Biochemist: What are the two sequences?

Structural biologist: The target is a DUF4404 family protein from Gammaproteobacteria, possibly just one domain of it: MANEELLAHIERVRTELVAAKNISPEDRDLVGILMTDIVAHLTEEESDEQARGNLSDRLRKQVTNLEVDHPKLAGAFERMINMLASLGI

The starting design is an 88-residue minibinder: SERKLRRVLKQLRREQEKVLKEILERSANAEEAHAAYKEFEKYLLEYAREQAGDDEEMFDRFEIVIALLDLPAEFMINMYFEEKAAAQ

This is the structural model for those sequences.
């Protein structure tokens, strides 16, 4: 149930990423950093809780910046990030 | 079990980074790289099943991380070959 919902959000991000056209070099860098930060969050061993909070804030700021030119892609990332947080992943 | 989960997740990421680099170096084009990565993904899922055994919750976590690793891999493959084509 919850895992199926998360996988669906991940697939939505993939679909929007493929569909996005004319991604500027700046937004390509944003997407790369965003994905790297998400993977690092899920696979890194212990960091202090302040480092985790800072990562969450950084992810949401990056989504906000991406939303300017790519609102559907940013929305997909936001929903995926929210689901990860709600599952404690 | 929590320690095992984190250890395997770290291994999945490390293997993905290593193999993606090799795929980009070996592949002539994006289509070939995507096909090679798809075969690697099958290997990751088999490895994840082996590590989880009959612990379905652990396997589900591995599946999630593998799906998340696919995003940067597909993105990197496309960018790499776009840049290579543009550099002619």
């Amino acid at each position: 149930m919850a895992n199926e919902e998360l996988l669906a959000h991940i697939e939505r991000v993939r679909t929007e990423l493929v569909a996005a056209k004319n991604i500027s070099p700046e937004d390509r860098d944003l997407v790369g950093i965003l994905m790297t930060d998400i993977v690092a969050h899920l696979t890194e061993e212990e960091s202090d809780e302040q480092a985790r909070g800072n990562l969450s804030d950084r992810l949401r700021k990056q989504v906000t910046n991406l939303e300017v030119d790519h609102p559907k892609l940013a929305g997909a990332f936001e929903r995926m990030i929210n689901m990860l947080a709600s599952l404690g992943i | 079990s929590e320690r095992k989960l984190r250890r395997v997740l770290k291994q999945l990421r490390r293997e993905q980074e290593k193999v993606l680099k090799e795929i980009l170096e070996r592949s002539a084009n994006a289509e070939e790289a995507h096909a090679a990565y798809k075969e690697f993904e099958k290997y990751l899922l088999e490895y994840a099943r082996e590590q989880a055994g009959d612990d379905e919750e652990m396997f589900d976590r591995f599946e999630i991380v593998i799906a998340l690793l696919d995003l940067p891999a597909e993105f990197m493959i496309n960018m790499y070959f776009e840049e290579k084509a543009a550099a002619q």

Biochemist: Where do they meet?

Structural biologist: On a mostly helical surface, where the target's hydrophobic Ile10, Met35, Val39, Leu42 and Met80 are flanked by its charged Arg14, Arg28 and Glu44. The binder lays its third helix along this patch, while its first helix reaches target Thr43 and Glu44. All structures and outcomes here are computed, not measured, with each change judged by how a model rates the predicted interface.

Biochemist: The opening round changes the binder's third helix with Leu68Met/Phe75His. What happens?

Structural biologist: A large predicted gain, making this the incumbent, the best design so far, on which further changes are built. Met68 keeps leucine's contacts with target Ile10, Leu42 and Met80 and adds Ile38 and Val39, perhaps because a flexible chain reaches farther. His75 stays against target Leu17, Val31 and Met35 and donates a hydrogen bond to the Arg28 backbone, which phenylalanine cannot. Binder Asp70 also gains a salt bridge to target Arg14. Either change could be responsible.

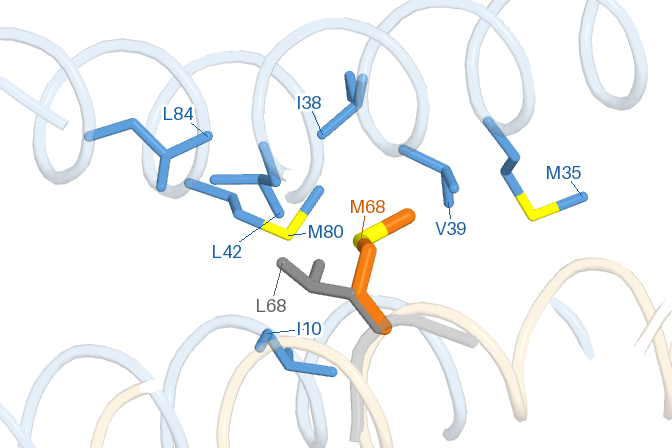
Leu68Met among target Ile10, Ile38, Val39, Leu42 and Met80, with the old side chain gray, the new one orange and target residues blue. Here and below, any dashes link polar atoms that lie close in one sampled model; only those that persist from model to model count as bonds in the text.

Biochemist: What about Arg6Lys/Leu69Tyr?

Structural biologist: Predicted affinity decreases sharply. On the first helix, Arg6 hydrogen-bonds to the backbone of target Glu44, whereas lysine merely rests against Glu45. On the third, Tyr69 touches target Val39 as leucine does, but neighbouring Met68 loses that contact. The bulkier ring may disturb the fit.

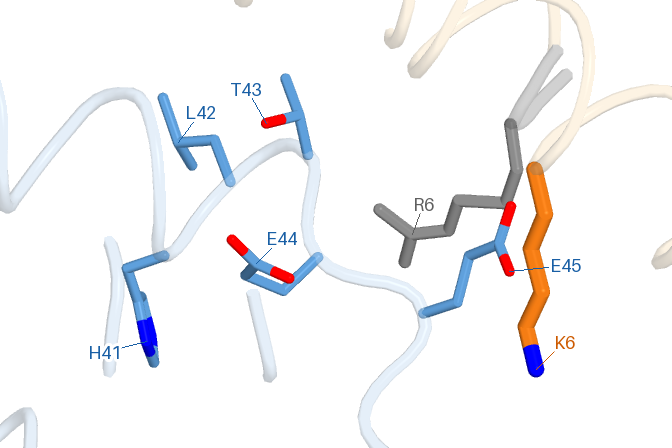
Arg6Lys beside target Thr43, Glu44 and Glu45.

Biochemist: And Arg6Asp/Arg13Met, both on the first helix?

Structural biologist: A large predicted loss, with no reliable placement of the binder. In the incumbent, Arg13 lies across target Val39, Ala40 and Thr43, hydrogen-bonds to Thr43 and forms a salt bridge with Glu44. Methionine cannot supply those polar interactions, and Asp6 would bring negative charge toward an acidic loop.

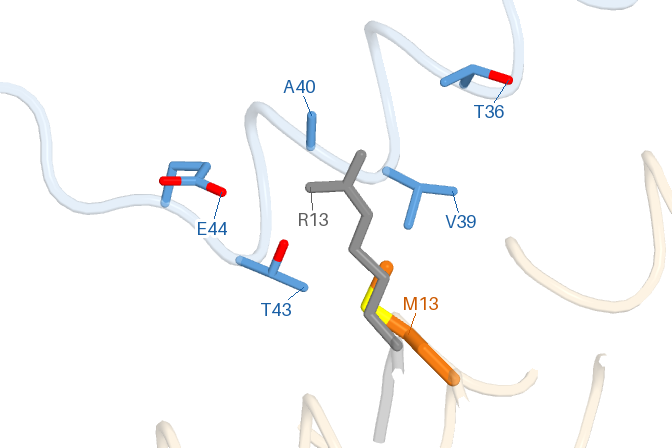
Arg13Met near target Val39, Ala40, Thr43 and Glu44.

Biochemist: How does Met68Ala/Glu74Asp fare?

Structural biologist: It underperforms in silico. Asp74 preserves the salt bridge to target Arg14, but Ala68 only grazes target Ile10, Val39 and Leu42 and no longer reaches Ile38 or Met80. An underfilled hydrophobic patch seems the likelier cause.

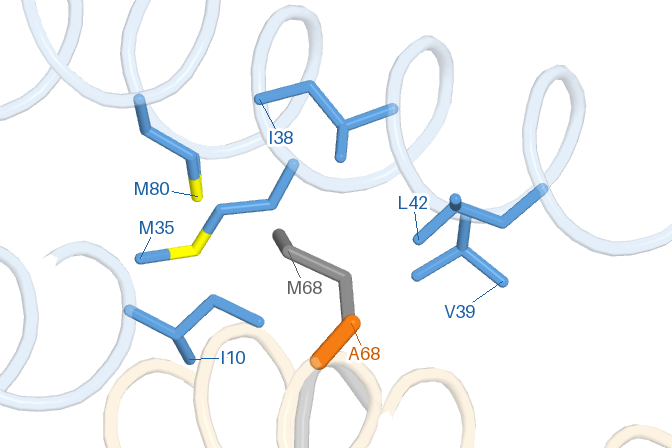
Met68Ala facing target Ile10, Ile38, Val39, Leu42 and Met80.

Biochemist: What comes of Leu69Asp/Glu74Lys?

Structural biologist: The pair is predicted to diminish binding greatly, and the model finds no convincing arrangement. From the incumbent's contacts, I infer two problems: a carboxylate replaces leucine against hydrophobic target Val39, and a positive charge replaces the acidic partner of target Arg14.

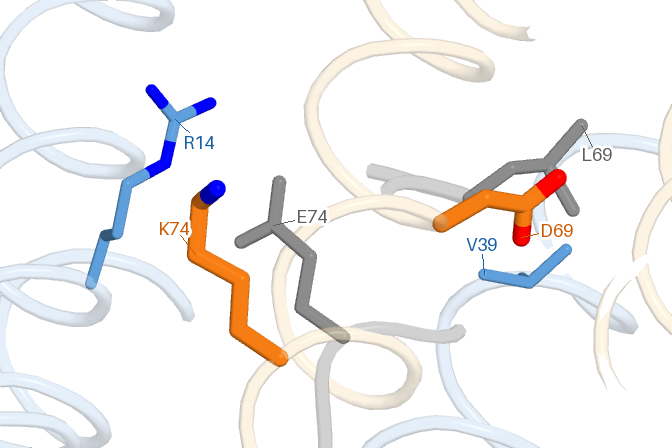
Glu74Lys and Leu69Asp with target Arg14 and Val39.

Biochemist: Then Arg13Ser/Glu74Arg?

Structural biologist: That is expected to be a much weaker binder. Short Ser13 barely reaches target Val39 and loses the links to Thr43 and Glu44. Arg74 sits close to target Arg14, so a salt bridge gives way to probable repulsion.

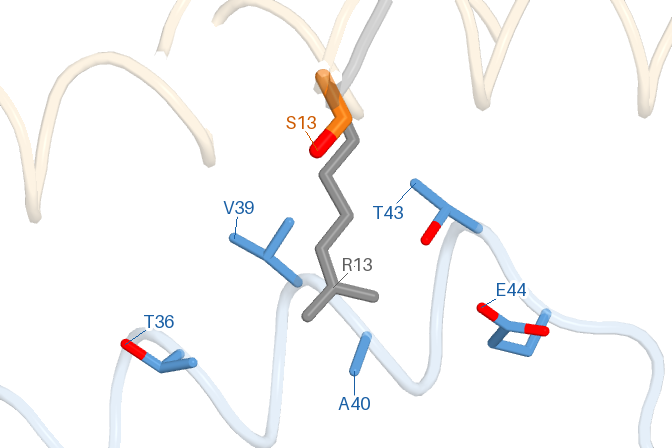
Arg13Ser near target Val39, Thr43 and Glu44.

Biochemist: Suppose the changes are Leu71Val/Glu74Arg.

Structural biologist: Predicted affinity decreases. Leu71, on the third helix, contacts target Ile10, Val13, Arg14 and Met35; the shorter valine keeps only Arg14 and Met35. Arg74 makes no lasting contact, and binder Asp70 also loses its bridge to target Arg14. Both packing and charge pairing appear to suffer.

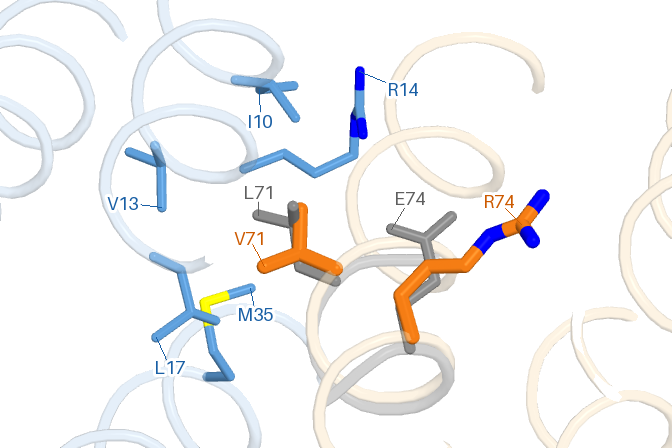
Leu71Val and Glu74Arg with target Ile10, Val13, Arg14 and Met35.

Biochemist: What do the aromatics in Arg13Trp/Glu74Tyr do?

Structural biologist: They bring a large predicted loss. Trp13 lies on target Thr36, Val39 and Ala40, and Tyr74 on target Arg14, but both positions lose their salt bridges, as does binder Asp70. Ring packing apparently cannot replace those charge pairs.

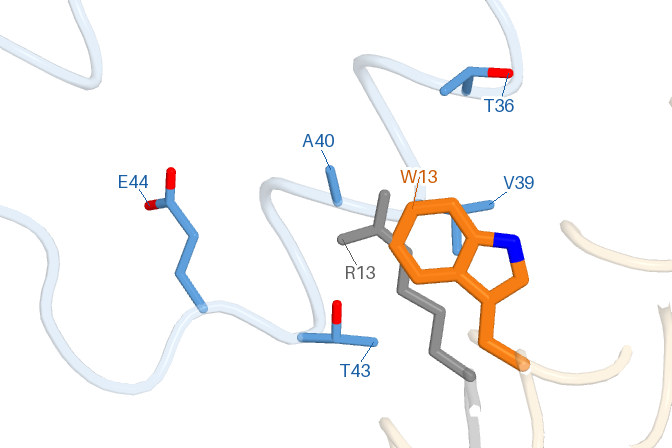
Arg13Trp over target Thr36, Val39 and Ala40.

Biochemist: And Leu9Ser/His75Trp?

Structural biologist: Predicted affinity is about the same, so the incumbent stays. Ser9, on the first helix, still touches target Thr43. Trp75 gives up the backbone hydrogen bond but adds packing against target Ile23 and Arg28, which may compensate.

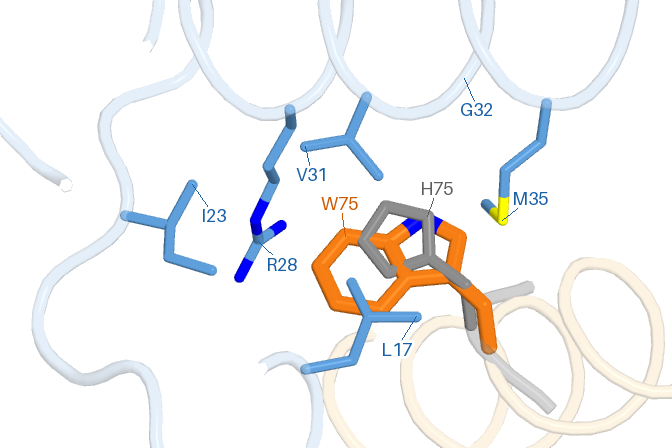
His75Trp among target Leu17, Ile23, Arg28, Val31 and Met35.

Biochemist: How about Lys10Arg/Leu71Lys?

Structural biologist: It underperforms badly in silico, and no dependable complex emerges. Lys10, on the first helix, only brushes target Thr43, and arginine keeps its charge. I suspect Lys71 more, since it would put a positive charge against target Ile10, Val13 and Met35, beside Arg14.

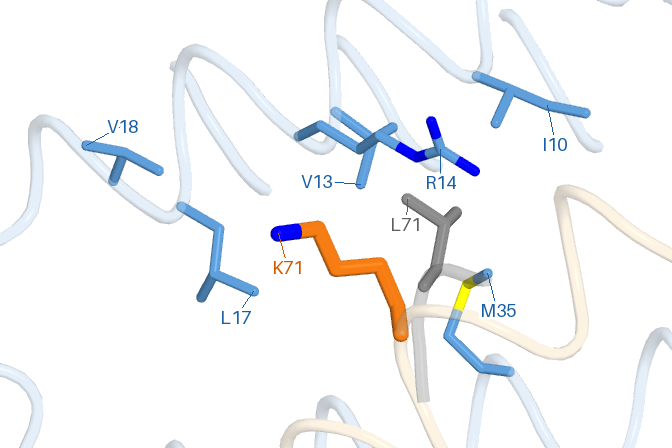
Leu71Lys near target Ile10, Val13, Arg14 and Met35.

Biochemist: What happens with Lys10Arg/Pro72Leu?

Structural biologist: The pair is predicted to boost binding greatly, and it becomes the incumbent. The contacts explain little: Arg10 still just brushes target Thr43, and Leu72 meets target Met35 as proline does. Binder Val65 gains contact with target Leu42 and Thr43, while binder Arg13 loses its hydrogen bond to Thr43. Proline lacks the amide hydrogen a helix needs, so leucine may steady the third helix, though neither change is tested alone.

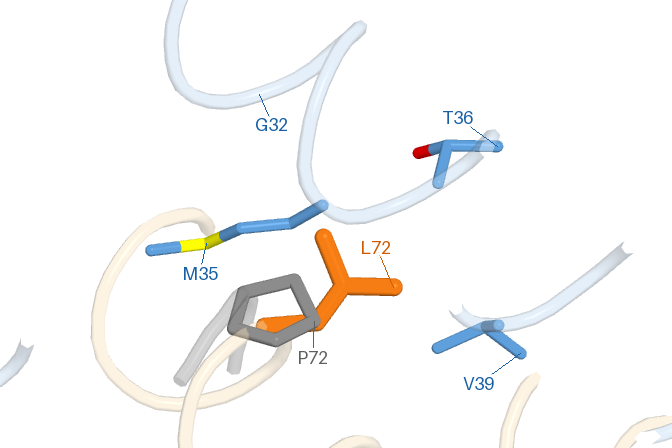
Pro72Leu beside target Gly32, Met35, Thr36 and Val39.

Biochemist: On that background, what does Arg13Glu/Leu69Tyr give?

Structural biologist: A predicted loss. Glu13 gives up arginine's packing on target Val39 and Ala40, hardly touches Thr43, and cannot pair with the like-charged Glu44. Tyr69 contacts only target Val39, so its extra bulk finds no new partner.

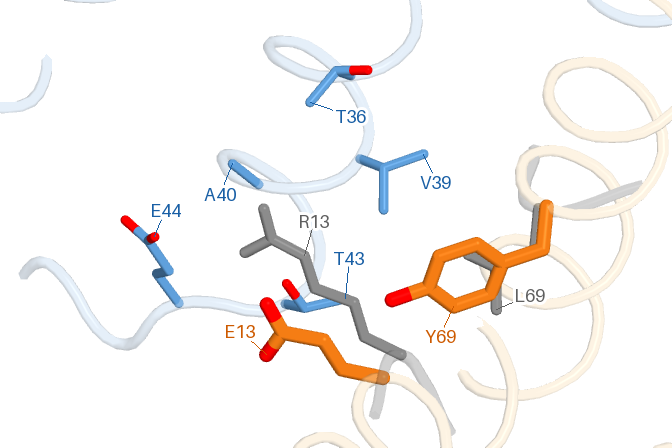
Arg13Glu and Leu69Tyr with target Val39, Ala40, Thr43 and Glu44.

Biochemist: And Asp60Ala/Val65Leu, early in the third helix?

Structural biologist: No appreciable predicted difference, and the incumbent is kept. Ala60 still touches target Asn3, and Leu65 covers target Leu42 and Thr43 as valine does. Neither the charge at 60 nor the exact size at 65 looks critical.

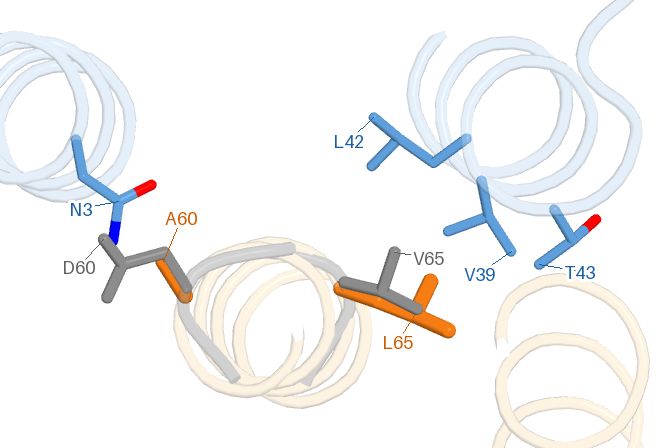
Val65Leu and Asp60Ala with target Asn3, Leu42 and Thr43.

Biochemist: What about Leu9Gln/Glu82Ser?

Structural biologist: It ties with the incumbent in silico and is not carried forward. Gln9 maintains contact with target Thr43. Ser82, far along the third helix, loses glutamate's salt bridge to target Arg28. That peripheral pair may be worth little, or binder Arg13's regained hydrogen bond to target Thr43 may offset it.

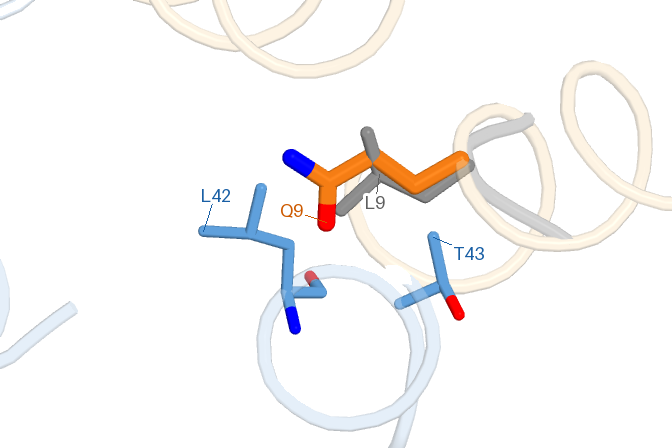
Leu9Gln beside target Leu42 and Thr43.

Biochemist: How does Leu69Tyr/Leu72Met compare?

Structural biologist: It is expected to be a weaker binder. The new side chains keep the leucines' partners, target Val39 and Met35 respectively, but binder Arg13 no longer lies on target Val39, Ala40 and Thr43. Tyrosine may crowd it, although a contribution from Met72 remains possible.

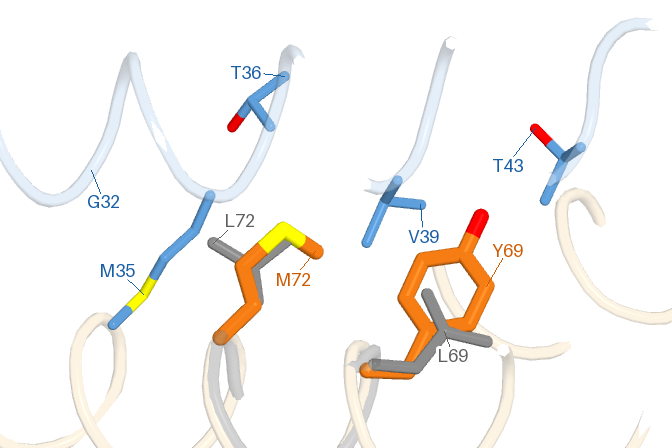
Leu72Met and Leu69Tyr with target Met35, Val39 and Thr43.

Biochemist: Then Leu69Trp/Glu82Pro?

Structural biologist: Predicted affinity decreases. Trp69 retains target Val39 and adds a hydrogen bond to Thr43, yet binder Arg13 loses target Ala40 and its bridge to Glu44. Again a ring at 69 may interfere with that arginine. Pro82 drops the bridge to target Arg28 and could also distort its helix.

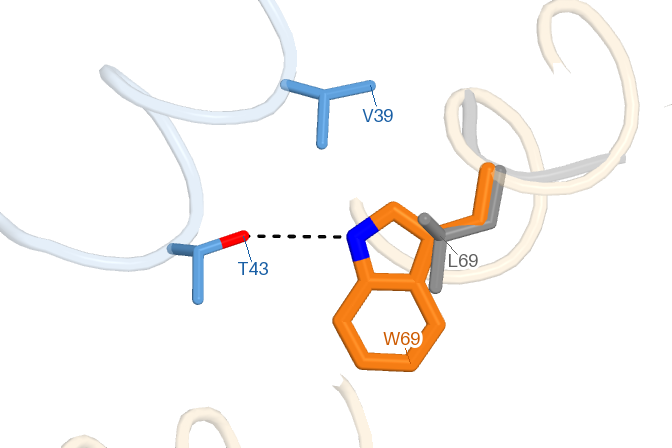
Leu69Trp beside target Val39 and Thr43.

Biochemist: What follows from Arg13Ile/Leu71Phe?

Structural biologist: A large predicted loss. Ile13 keeps only target Val39, losing the Glu44 salt bridge. Phe71 newly reaches target Leu17, Val31 and Phe77 but leaves Ile10, as does binder Ala67. The ring may shift the helix, or the missing arginine may account for the whole loss.

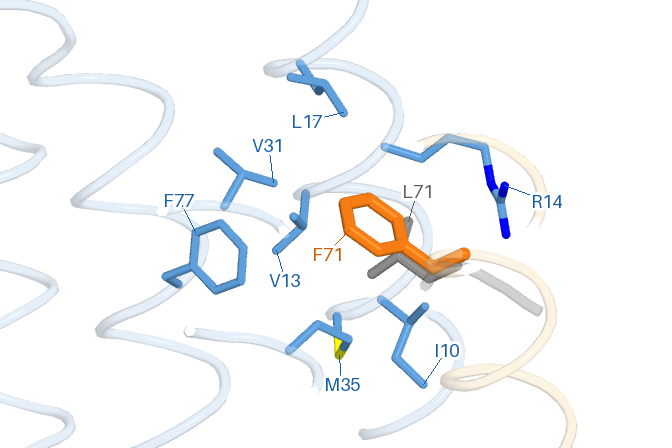
Leu71Phe among target Ile10, Val13, Leu17, Val31 and Phe77.

Biochemist: And Ile64Asn/Met79Asp, both on the third helix?

Structural biologist: These are predicted to diminish binding. Ile64 sits against target Asn3, Leu6 and Leu7; polar asparagine loses Leu7, and binder Glu63 loses its contacts with target Asn3 and Leu7. Asp79 adds a salt bridge to target Arg28, which methionine only rests against, but comes close to target Asp29. Poorer packing and repulsion could both contribute.

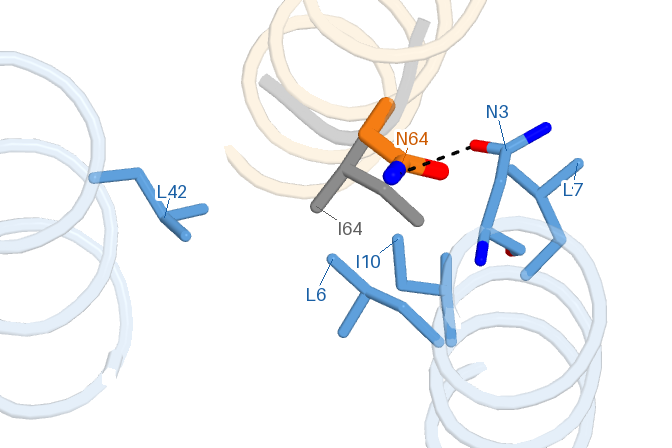
Ile64Asn near target Asn3, Leu6 and Leu7.

Biochemist: What does Met68Glu/Glu82Trp do?

Structural biologist: Predicted affinity is essentially unchanged, so the incumbent stands. Glu68 keeps target Ile10, Ile38, Leu42 and Met80, losing Met35 and Val39. Trp82 lies against target Arg28 in place of the salt bridge. The contacts don't explain why a charge is tolerated in so hydrophobic a spot; glutamate's methylenes may preserve enough packing, or tryptophan may mask a cost.

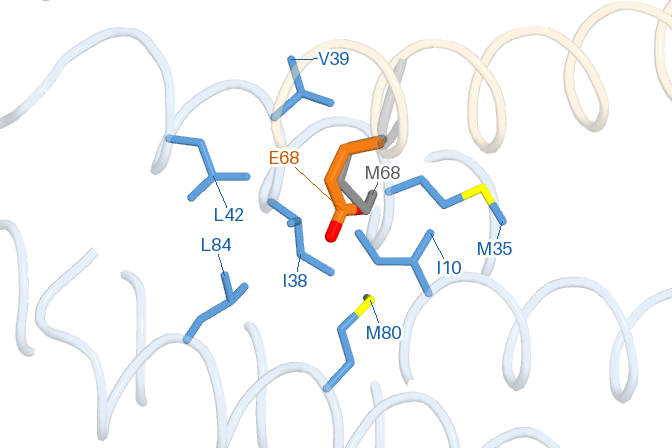
Met68Glu among target Ile10, Ile38, Leu42 and Met80.

Biochemist: Which design is best overall?

Structural biologist: The one carrying Lys10Arg/Leu68Met/Pro72Leu/Phe75His. It has a confidently predicted interface and is expected to be a much stronger binder than the start: SERKLRRVLRQLRREQEKVLKEILERSANAEEAHAAYKEFEKYLLEYAREQAGDDEEMFDRFEIVIAMLDLLAEHMINMYFEEKAAAQ

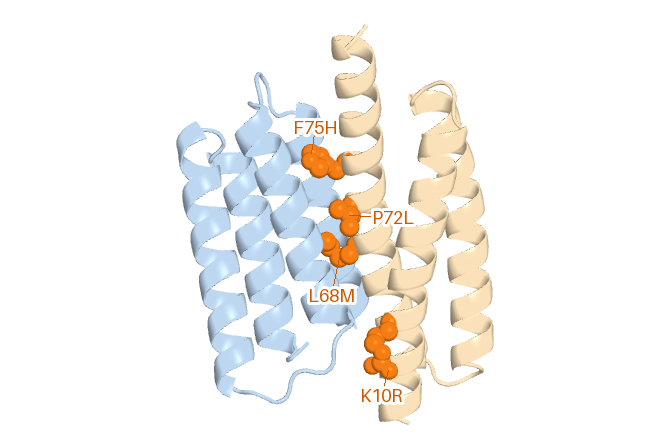
The final complex, with the target pale blue, the binder pale orange and side chains that differ from the start as orange spheres.

Biochemist: So what does this target want from a binder?

Structural biologist: The predictions favor a helix with a hydrophobic face and complementary charges at its edges, though paired changes make each assignment an inference. Binder position 68 seems to need enough length to reach target Ile10, Ile38, Leu42 and Met80, with methionine in the best design. Leucine suits 71, against target Ile10, Val13 and Met35, and 69, against target Val39. Isoleucine suits 64, against target Leu6 and Leu7. The best design also has leucine instead of proline at 72, and histidine at 75, where tryptophan appears acceptable too.

At the edges, the predictions favor binder Arg13 opposite target Glu44, and acids at binder 70 and 74 opposite target Arg14. Binder Arg6 is probably worth keeping, while 9, 60, 65 and 82 look more permissive. They argue against replacing Arg13, putting a positive charge at 71 or 74, placing a large ring or an acid at 69, and shrinking the side chains at 68 and 71.